# Fitting a minibinder to a helix-turn-helix regulator

The starting design is an 82-residue minibinder laid across a bacterial helix-turn-helix transcriptional regulator. Its structures and binding effects are all predictions, as nothing here has been made or tested in a lab.

Target sequence: MSLNKFGEFVSERRKEKKISLRKMAELLDLSPAYWSDIEKGRRNPPNINKLQEIANILDLSHDELDEMIDMASEDRDEIPMNLPDYIKENNLARTALRKARKMDEVEGKSGVTEKAWKDFIKALEEEE

Starting binder: SPPPSSLFDIIMRLLFGGNGSNGDRRRRDELRRRRDRRDEAEQELYRRATELVPGLDEDDDDFDSETIRRQLSDEEFERLLS

The two are predicted to dock like this:
Amino acid sequence: MSLNKFGEFVSERRKEKKISLRKMAELLDLSPAYWSDIEKGRRNPPNINKLQEIANILDLSHDELDEMIDMASEDRDEIPMNLPDYIKENNLARTALRKARKMDEVEGKSGVTEKAWKDFIKALEEEE
Amino acid sequence: SPPPSSLFDIIMRLLFGGNGSNGDRRRRDELRRRRDRRDEAEQELYRRATELVPGLDEDDDDFDSETIRRQLSDEEFERLLS
Repeated sequence: MSLNKFGEFVSERRKEKKISLRKMAELLDLSPAYWSDIEKGRRNPPNINKLQEIANILDLSHDELDEMIDMASEDRDEIPMNLPDYIKENNLARTALRKARKMDEVEGKSGVTEKAWKDFIKALEEEE
Repeated sequence: SPPPSSLFDIIMRLLFGGNGSNGDRRRRDELRRRRDRRDEAEQELYRRATELVPGLDEDDDDFDSETIRRQLSDEEFERLLS
């Protein structure tokens, strides 16, 4: 049910593009049975490299790719797989996260850091 | 305390890698590597199993690993596992 959001998402998109099970598996260099088990939720979602290949095959928008990565990462009990590299390479992001963590430790998970994150997101949206 | 799987807790664990201990980070990384190795081994098993059963309709949306398993004798299946 909710435990197979990734499999249902990719299966629906594959069928909408009229890509057969065999063709999808071929494009991903996976066996059709293995890919079918992924779509049915019997196997864990693949890693980030395969997720990018899936997004290319399914012609996903940037927002759809982010959504798919979130679903796959949740099933694997990981943070979204595209964030670690960004954080690793972005000193300001790391600094902001450390400061937010310290603030939460002193004041608890109250509204202070939540408001700051919302203001940041809003500012980014307005600069577009 | 917040739920163990909250996104914030997961991010902090990855960034600060066992702000609790290095042993916890190494244990988590090893479990992930074991899962990845298992998944790779199982993908190869699926490929080998498919080769043993000619005439499978791999374009059928109901096709899956159980379709293959039903076509294998117990002896063939055990050979795959060896």

The binder's first helix rests hydrophobic side chains against the target's Ile79, Ile87 and Leu97. Its second helix mixes salt bridges with packing around the target's Tyr34. An acidic loop then reaches several lysines and arginines on the target and sets the binder's Phe63 against a nonpolar patch.

All mutations are in the binder. Each mutant is built on, and compared with, the current lead, meaning the best design so far.

## Along the first two helices

Q: Ile11 in helix 1 packs against the target's Leu97, and Glu42 in helix 2 forms a salt bridge with the target's Arg43. What do Ile11→Leu and Glu42→Lys do?

A: Predicted binding is reduced, and the mutant has no reliable pose. Lysine facing arginine would turn attraction into repulsion, a plausible cause, though the leucine could contribute.

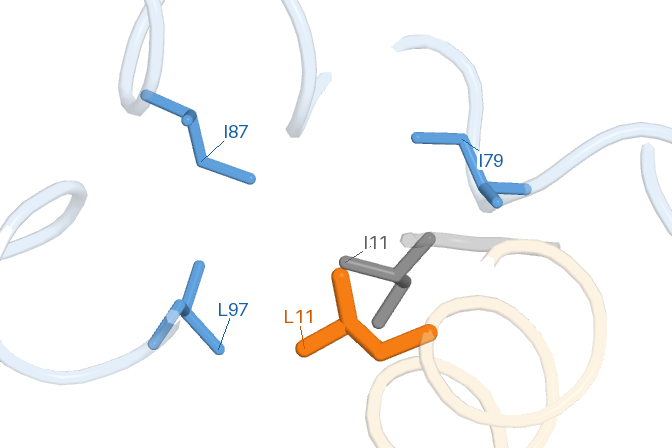
Ile11→Leu overlaid on the lead's pose near target Ile79, Ile87 and Leu97, with the old side chain gray, the new one orange and target residues blue. Each close-up shows one of several predicted models, with close polar atoms joined by dashes; only those that persist from model to model count as bonds in the text.

Q: Loop residue Asn19 has no lasting target contact, while Asp39 in helix 2 grazes the target's Tyr34 and Asn44. How about Asn19→Arg with Asp39→Ser?

A: The pair is computed to be unfavorable, leaving the placement uncertain. Such faint contacts don't explain the loss.

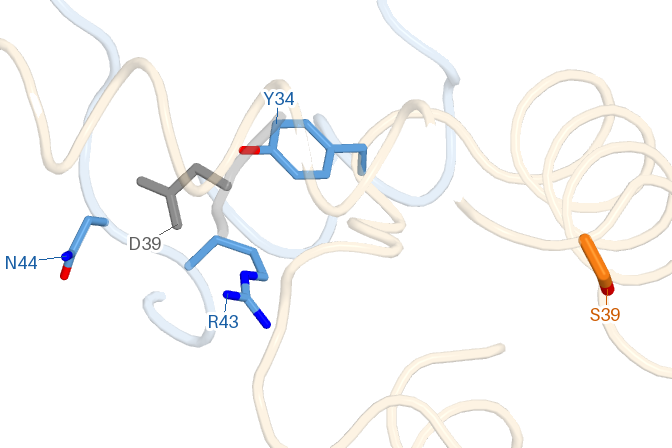
Asp39→Ser overlaid on the lead's pose, beside target Tyr34, Arg43 and Asn44.

## The patch under Phe63

Q: Phe63 lies on the target's Leu21, Pro32 and Ala33, its backbone hydrogen-bonded to the target's Ser36. Leu14 in helix 1 touches the target's Ile79. What follows from Leu14→Val and Phe63→Leu?

A: Predicted binding is reduced, with no dependable model of the complex. Both replacements are smaller, so either may leave a hydrophobic contact underfilled.

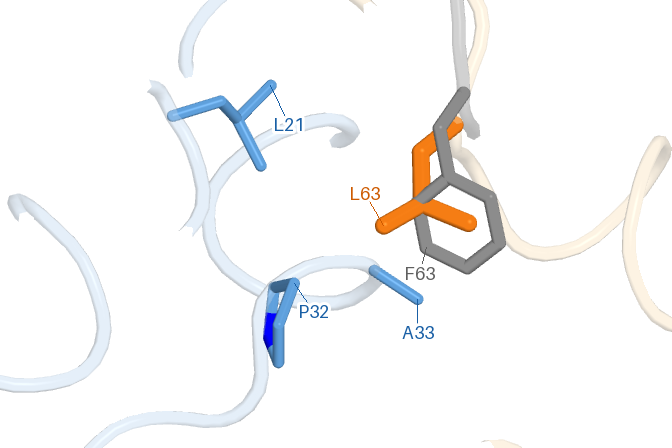
Phe63→Leu against target Leu21, Pro32 and Ala33.

Q: At the same two contacts, what about Leu14→Met and Phe63→Thr?

A: These are also computed to be unfavorable, and no clear pose emerges. Methionine roughly preserves leucine's bulk, so suspicion falls on threonine, which is short and polar beside the ring it replaces.

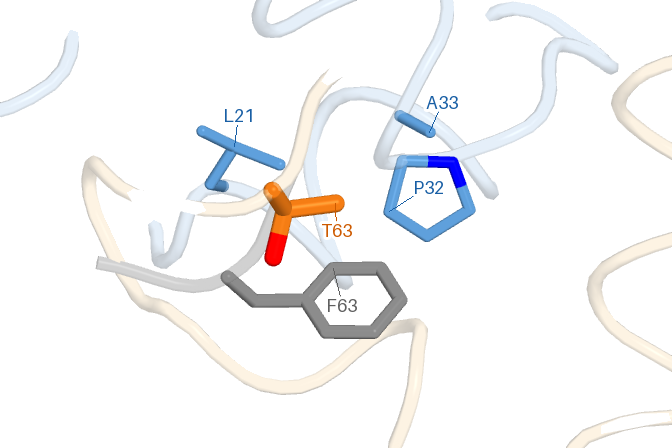
Phe63→Thr with target Leu21, Pro32 and Ala33.

Q: Nearby, Tyr46 in helix 2 packs against the target's Ala33, Tyr34 and Asp37, and hydrogen-bonds to that aspartate. How does Tyr46→Trp fare alongside Phe63→Gln?

A: The mutant has reduced predicted binding and cannot be placed with confidence. Tryptophan lacks tyrosine's hydroxyl, and glutamine brings a polar amide to a greasy patch. Either could matter.

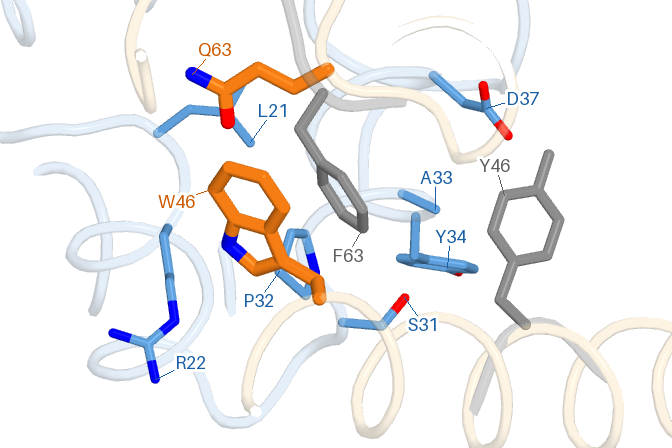
Phe63→Gln and Tyr46→Trp around target Leu21, Pro32, Ala33, Tyr34 and Asp37.

## Helix 2 and the acidic loop

Q: Asp39 only brushes the target's Tyr34 and Asn44. What does Asp39→Glu do alone?

A: Predicted binding is essentially unchanged, so the lead stays. Glutamate skims the same residues, apparently finding little use for its extra reach, while the binder's Glu58 and Ile68 pick up packing elsewhere.

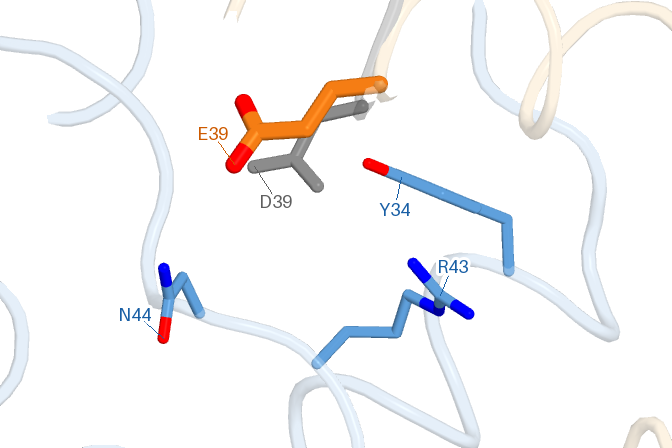
Asp39→Glu near target Tyr34, Arg43 and Asn44.

Q: Glu42 pairs with the target's Arg43, and Asp61 in the loop with the target's Arg14 and Lys15. What happens with Glu42→Asp and Asp61→Glu?

A: Predicted binding is improved, and this mutant becomes the current lead. Asp42 keeps its salt bridge and now packs against the arginine too. Glu61 retains the target's Arg14, loses Lys15 and approaches the like-charged Glu39. The snugger fit at 42 seems the likelier benefit, but neither mutation is tried alone.

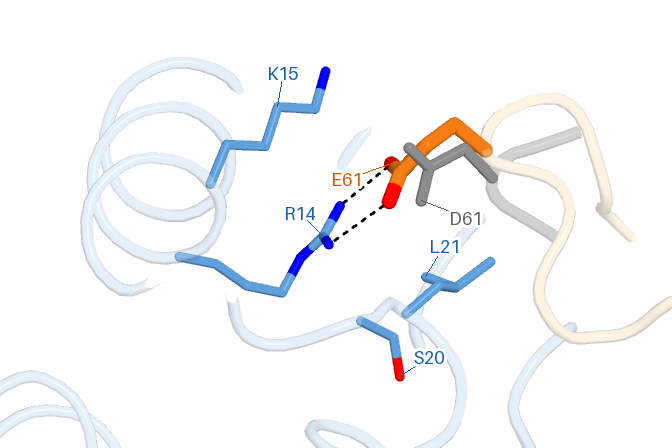
Asp61→Glu among target Arg14, Lys15, Ser20 and Leu21.

Q: Gln43 in helix 2 rests on the target's Leu30 and Tyr34, and Glu61 bridges to the target's Arg14. What comes of Gln43→Ser and Glu61→Tyr?

A: Predicted binding is sharply reduced, and the pose becomes uncertain. Serine is probably too short to keep the packing, and tyrosine cannot form the salt bridge.

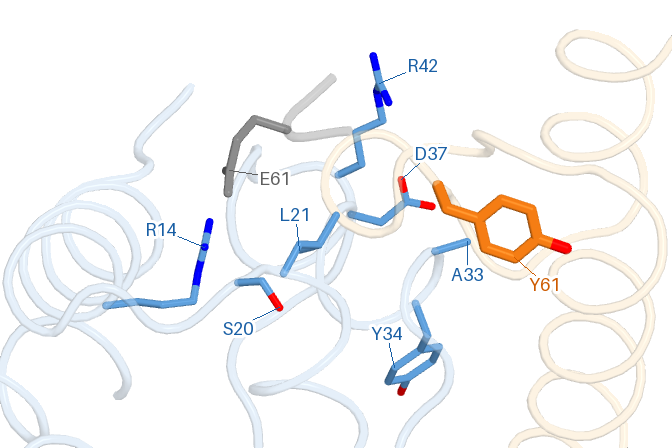
Glu61→Tyr overlaid on the lead's pose, with target Arg14, Ser20 and Leu21 among the residues shown.

Q: In the current lead, Asp39 forms a salt bridge with the target's Arg43. What does Asp39→Glu do in this setting?

A: It leaves predicted binding about the same and is not kept. Glutamate pairs with the target's Arg76 instead, which looks like an even trade.

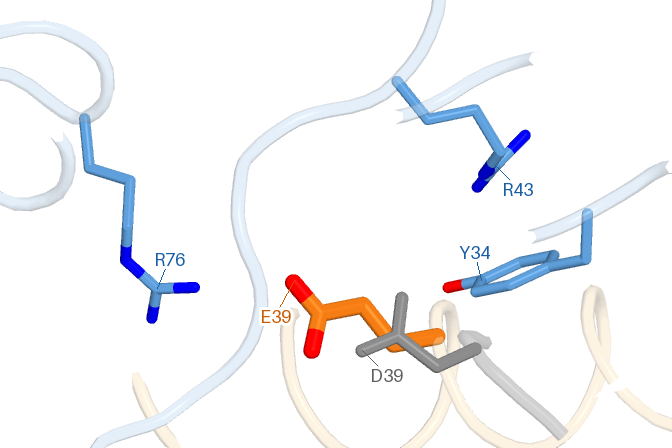
Asp39→Glu with target Tyr34, Arg43 and Arg76.

Q: Phe8 in helix 1 has no consistent partner, while Gln43 lies against the target's Leu30 and Tyr34. What about Phe8→Lys with Gln43→Asn?

A: Predicted binding is effectively unchanged, and the lead stands. Lys8 reaches the target's Thr113 and Trp117. Asn43 preserves the packing and hydrogen-bonds to the target's Ser31, including its backbone. However, the binder's Tyr46 lets go of the target's Asp37, perhaps cancelling the gains.

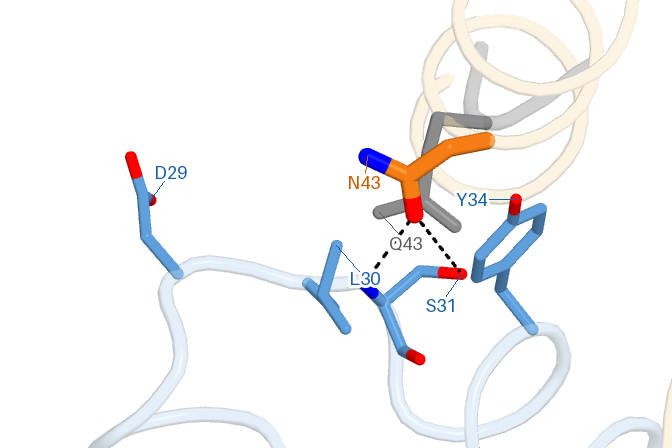
Gln43→Asn beside target Asp29, Leu30, Ser31 and Tyr34.

Q: Arg25 in helix 2 makes no regular target contact. What if Arg25→Tyr accompanies Gln43→Asn, at that same Leu30 and Tyr34 surface of the target?

A: This combination is computed to be favorable, and both mutations carry forward. The binder shifts, with Tyr25 lightly touching the target's Lys88. Asn43 again bonds to the target's Ser31, and Tyr46 again loses the target's Asp37. Removing a positive charge near Lys88 may help, although the tyrosine's share is not isolated.

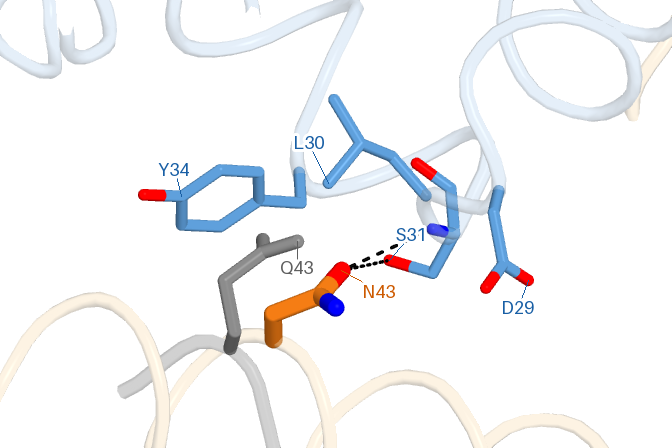
Gln43→Asn near target Asp29, Leu30, Ser31 and Tyr34, with the previous binder overlaid on the new pose.

Q: Arg35 in helix 2 pairs with the target's Glu78 but sits near its like-charged Arg76. Asp39 packs on the target's Tyr34 and bridges to its Arg43. How do Arg35→Lys and Asp39→Tyr fare?

A: Predicted binding is reduced. Lys35 keeps the salt bridge and bonds to the backbone of the target's Arg76, while Tyr39 packs against the target's Leu30, Tyr34 and Pro46. But the bridge from 39 disappears, and as the binder shifts, its Phe16 leaves the target's Arg98 and its Asn43 loses a bond to Ser31. These losses may outweigh the added packing.

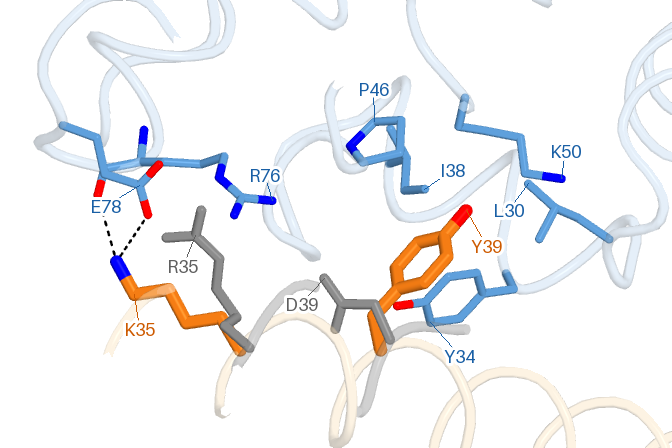
Asp39→Tyr and Arg35→Lys amid target Leu30, Tyr34, Pro46, Arg76 and Glu78.

Q: Asp42 and Glu61 pair with the target's Arg43 and Arg14, respectively. What is the effect of Asp42→Glu and Glu61→Gln?

A: The pair is computed to be strongly unfavorable, with no trustworthy pose. Glu42 formed a salt bridge in the starting design, so the lost charge at 61 is the likelier cause.

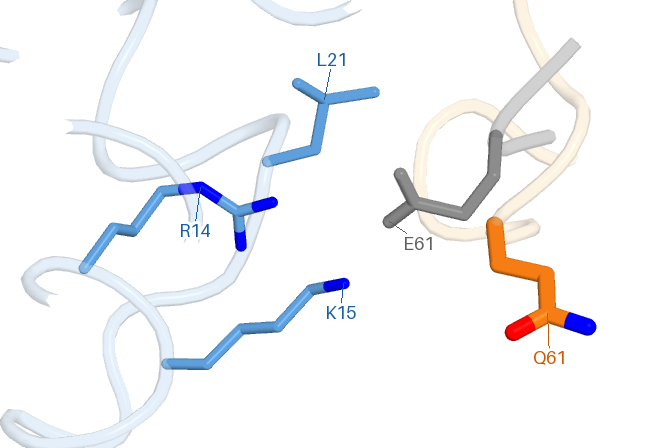
Glu61→Gln near target Arg14, Lys15 and Leu21.

Q: Arg28, early in helix 2, has no persistent hold on the target. What does Arg28→Tyr do?

A: This single mutation improves predicted binding and joins the lead. Tyr28 packs against the target's Pro84, and aromatic rings generally sit well on proline. The binder also shifts: its Ile11 reaches Pro84, its Arg32 pairs with the target's Asp85, and its Leu14 backbone bonds to the target's Arg98. Some other contacts lapse, so the gain probably reflects both the ring and the new seating.

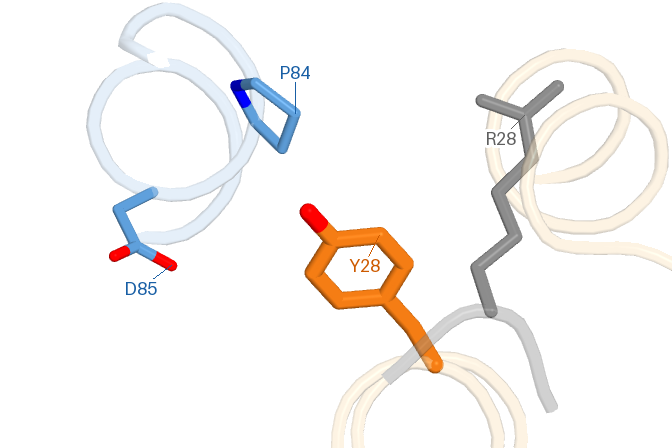
Arg28→Tyr by target Pro84 and Asp85, with the previous binder overlaid on the new pose.

Q: Ser65 in helix 3 hydrogen-bonds to the target's Asp37 through backbone and side chain, and Glu61 still pairs with the target's Arg14. What about Glu61→Gln with Ser65→Asn?

A: Predicted binding is greatly reduced, and the placement is again unresolved. Asparagine may disturb the bonds to Asp37, but another large loss with an uncharged residue at 61 points toward that salt bridge.

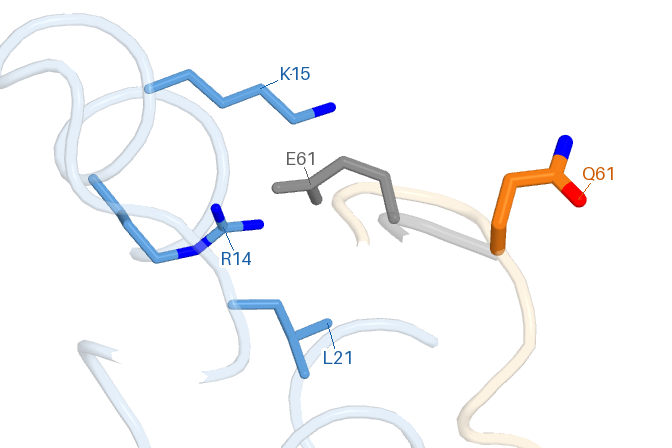
Glu61→Gln alongside target Arg14, Lys15 and Leu21.

## Helix 1 and its surroundings

Q: Ile11 now touches the target's Ile79 and Pro84. The binder's Asp29, in helix 2, pairs with the target's Lys88 while lying near its like-charged Asp85. What do Ile11→Leu and Asp29→Met bring?

A: With predicted binding roughly unchanged, neither is kept. Leu11 holds only Ile79, and Met29 finds no stable partner. Giving up an attraction and a repulsion together may balance out. Leucine is tolerated here, which hints that Lys42 hurt the first mutant more.

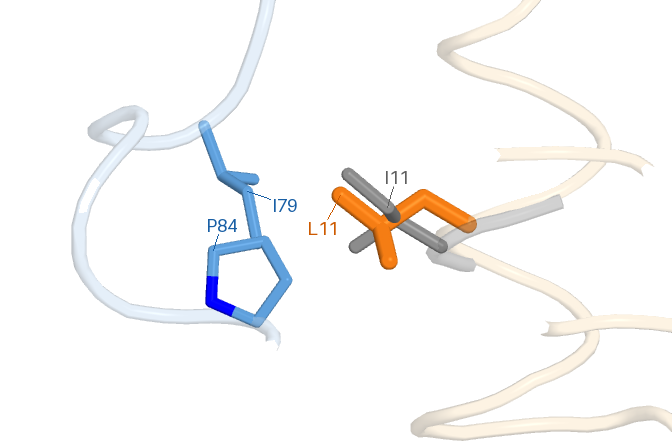
Ile11→Leu with target Ile79 and Pro84.

Q: Phe8 just grazes the target's Asp77, and Leu14 bonds through its backbone to the target's Arg98. How do Phe8→Lys and Leu14→Phe turn out?

A: Predicted binding is improved, making this the current lead. Lys8 forms a salt bridge with Asp77, a partner it lacked in the earlier pose. Phe14 keeps the backbone bond and packs on the target's Lys88 and Arg94, whose long carbon stems suit a ring. The binder's Leu15 gains packing too, while its Asp29 loses Lys88. Either mutation, or both, could supply the benefit.

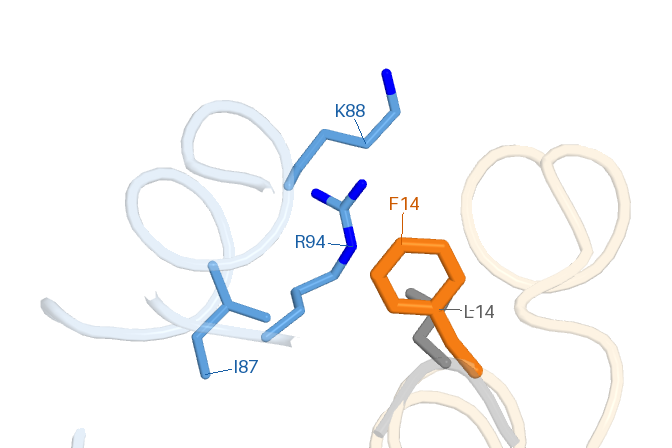
Leu14→Phe among target Ile87, Lys88 and Arg94.

## The loop beside the target's Leu21

Q: Asp60 makes glancing contact with the target's Leu21, while Phe63 covers the target's Leu21, Pro32 and Ala33. What results from Asp60→Tyr and Phe63→His?

A: The mutant is computed to be markedly unfavorable. Tyr60 finds no lasting contact, His63 merely brushes the target's Ser36, and the binder's Glu58 and Asp59 lose their packing on the target's Arg22. Histidine's smaller, more polar ring seems unable to anchor the loop.

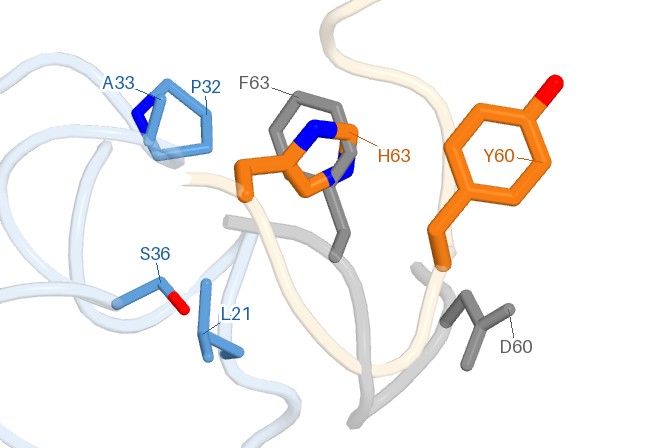
Phe63→His and Asp60→Tyr near target Leu21, Pro32, Ala33 and Ser36.

## What the target wants

The best design carries Phe8→Lys, Leu14→Phe, Arg25→Tyr, Arg28→Tyr, Glu42→Asp, Gln43→Asn and Asp61→Glu. Its predicted binding is greatly improved over the start, and its interface is modelled with confidence.

Final binder: SPPPSSLKDIIMRFLFGGNGSNGDYRRYDELRRRRDRRDEADNELYRRATELVPGLDEDDEDFDSETIRRQLSDEEFERLLS

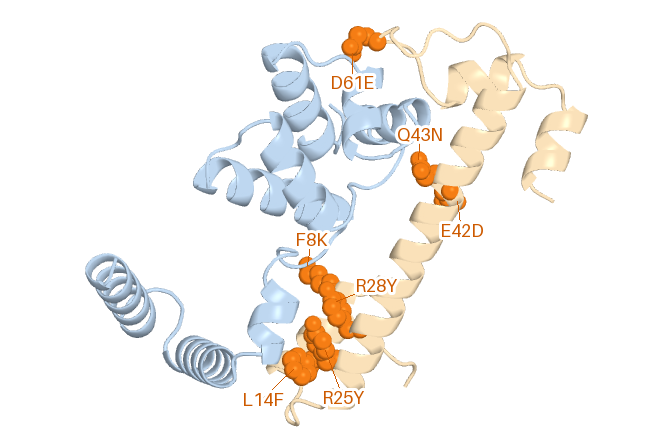
The final complex, with the target pale blue, the binder pale orange and side chains that differ from the start as orange spheres.

In the loop, the predictions favor phenylalanine at binder position 63, over the target's Leu21, Pro32 and Ala33, and an acid at 61, facing its Arg14. Every mutant giving up either has reduced predicted binding, though each carries a second mutation.

Along helix 2, they favor tyrosine at 28 against the target's Pro84, the one gain traced to a single mutation. The best design also uses Tyr25 by the target's Lys88, acids at 39 and 42 for its Arg43, and Asn43 between its Leu30, Ser31 and Tyr34. The binder's Tyr46 and Ser65 both bond to the target's Asp37.

On helix 1, they favor Lys8 opposite the target's Asp77, together with Phe14 and hydrophobic residues at 11, 15 and 16 along the surface from the target's Ile79 to its Arg101.

The predictions argue against a smaller or more polar residue at 63, a neutral one at 61, a positive charge at 42, and trading the acid at 39 for bulk.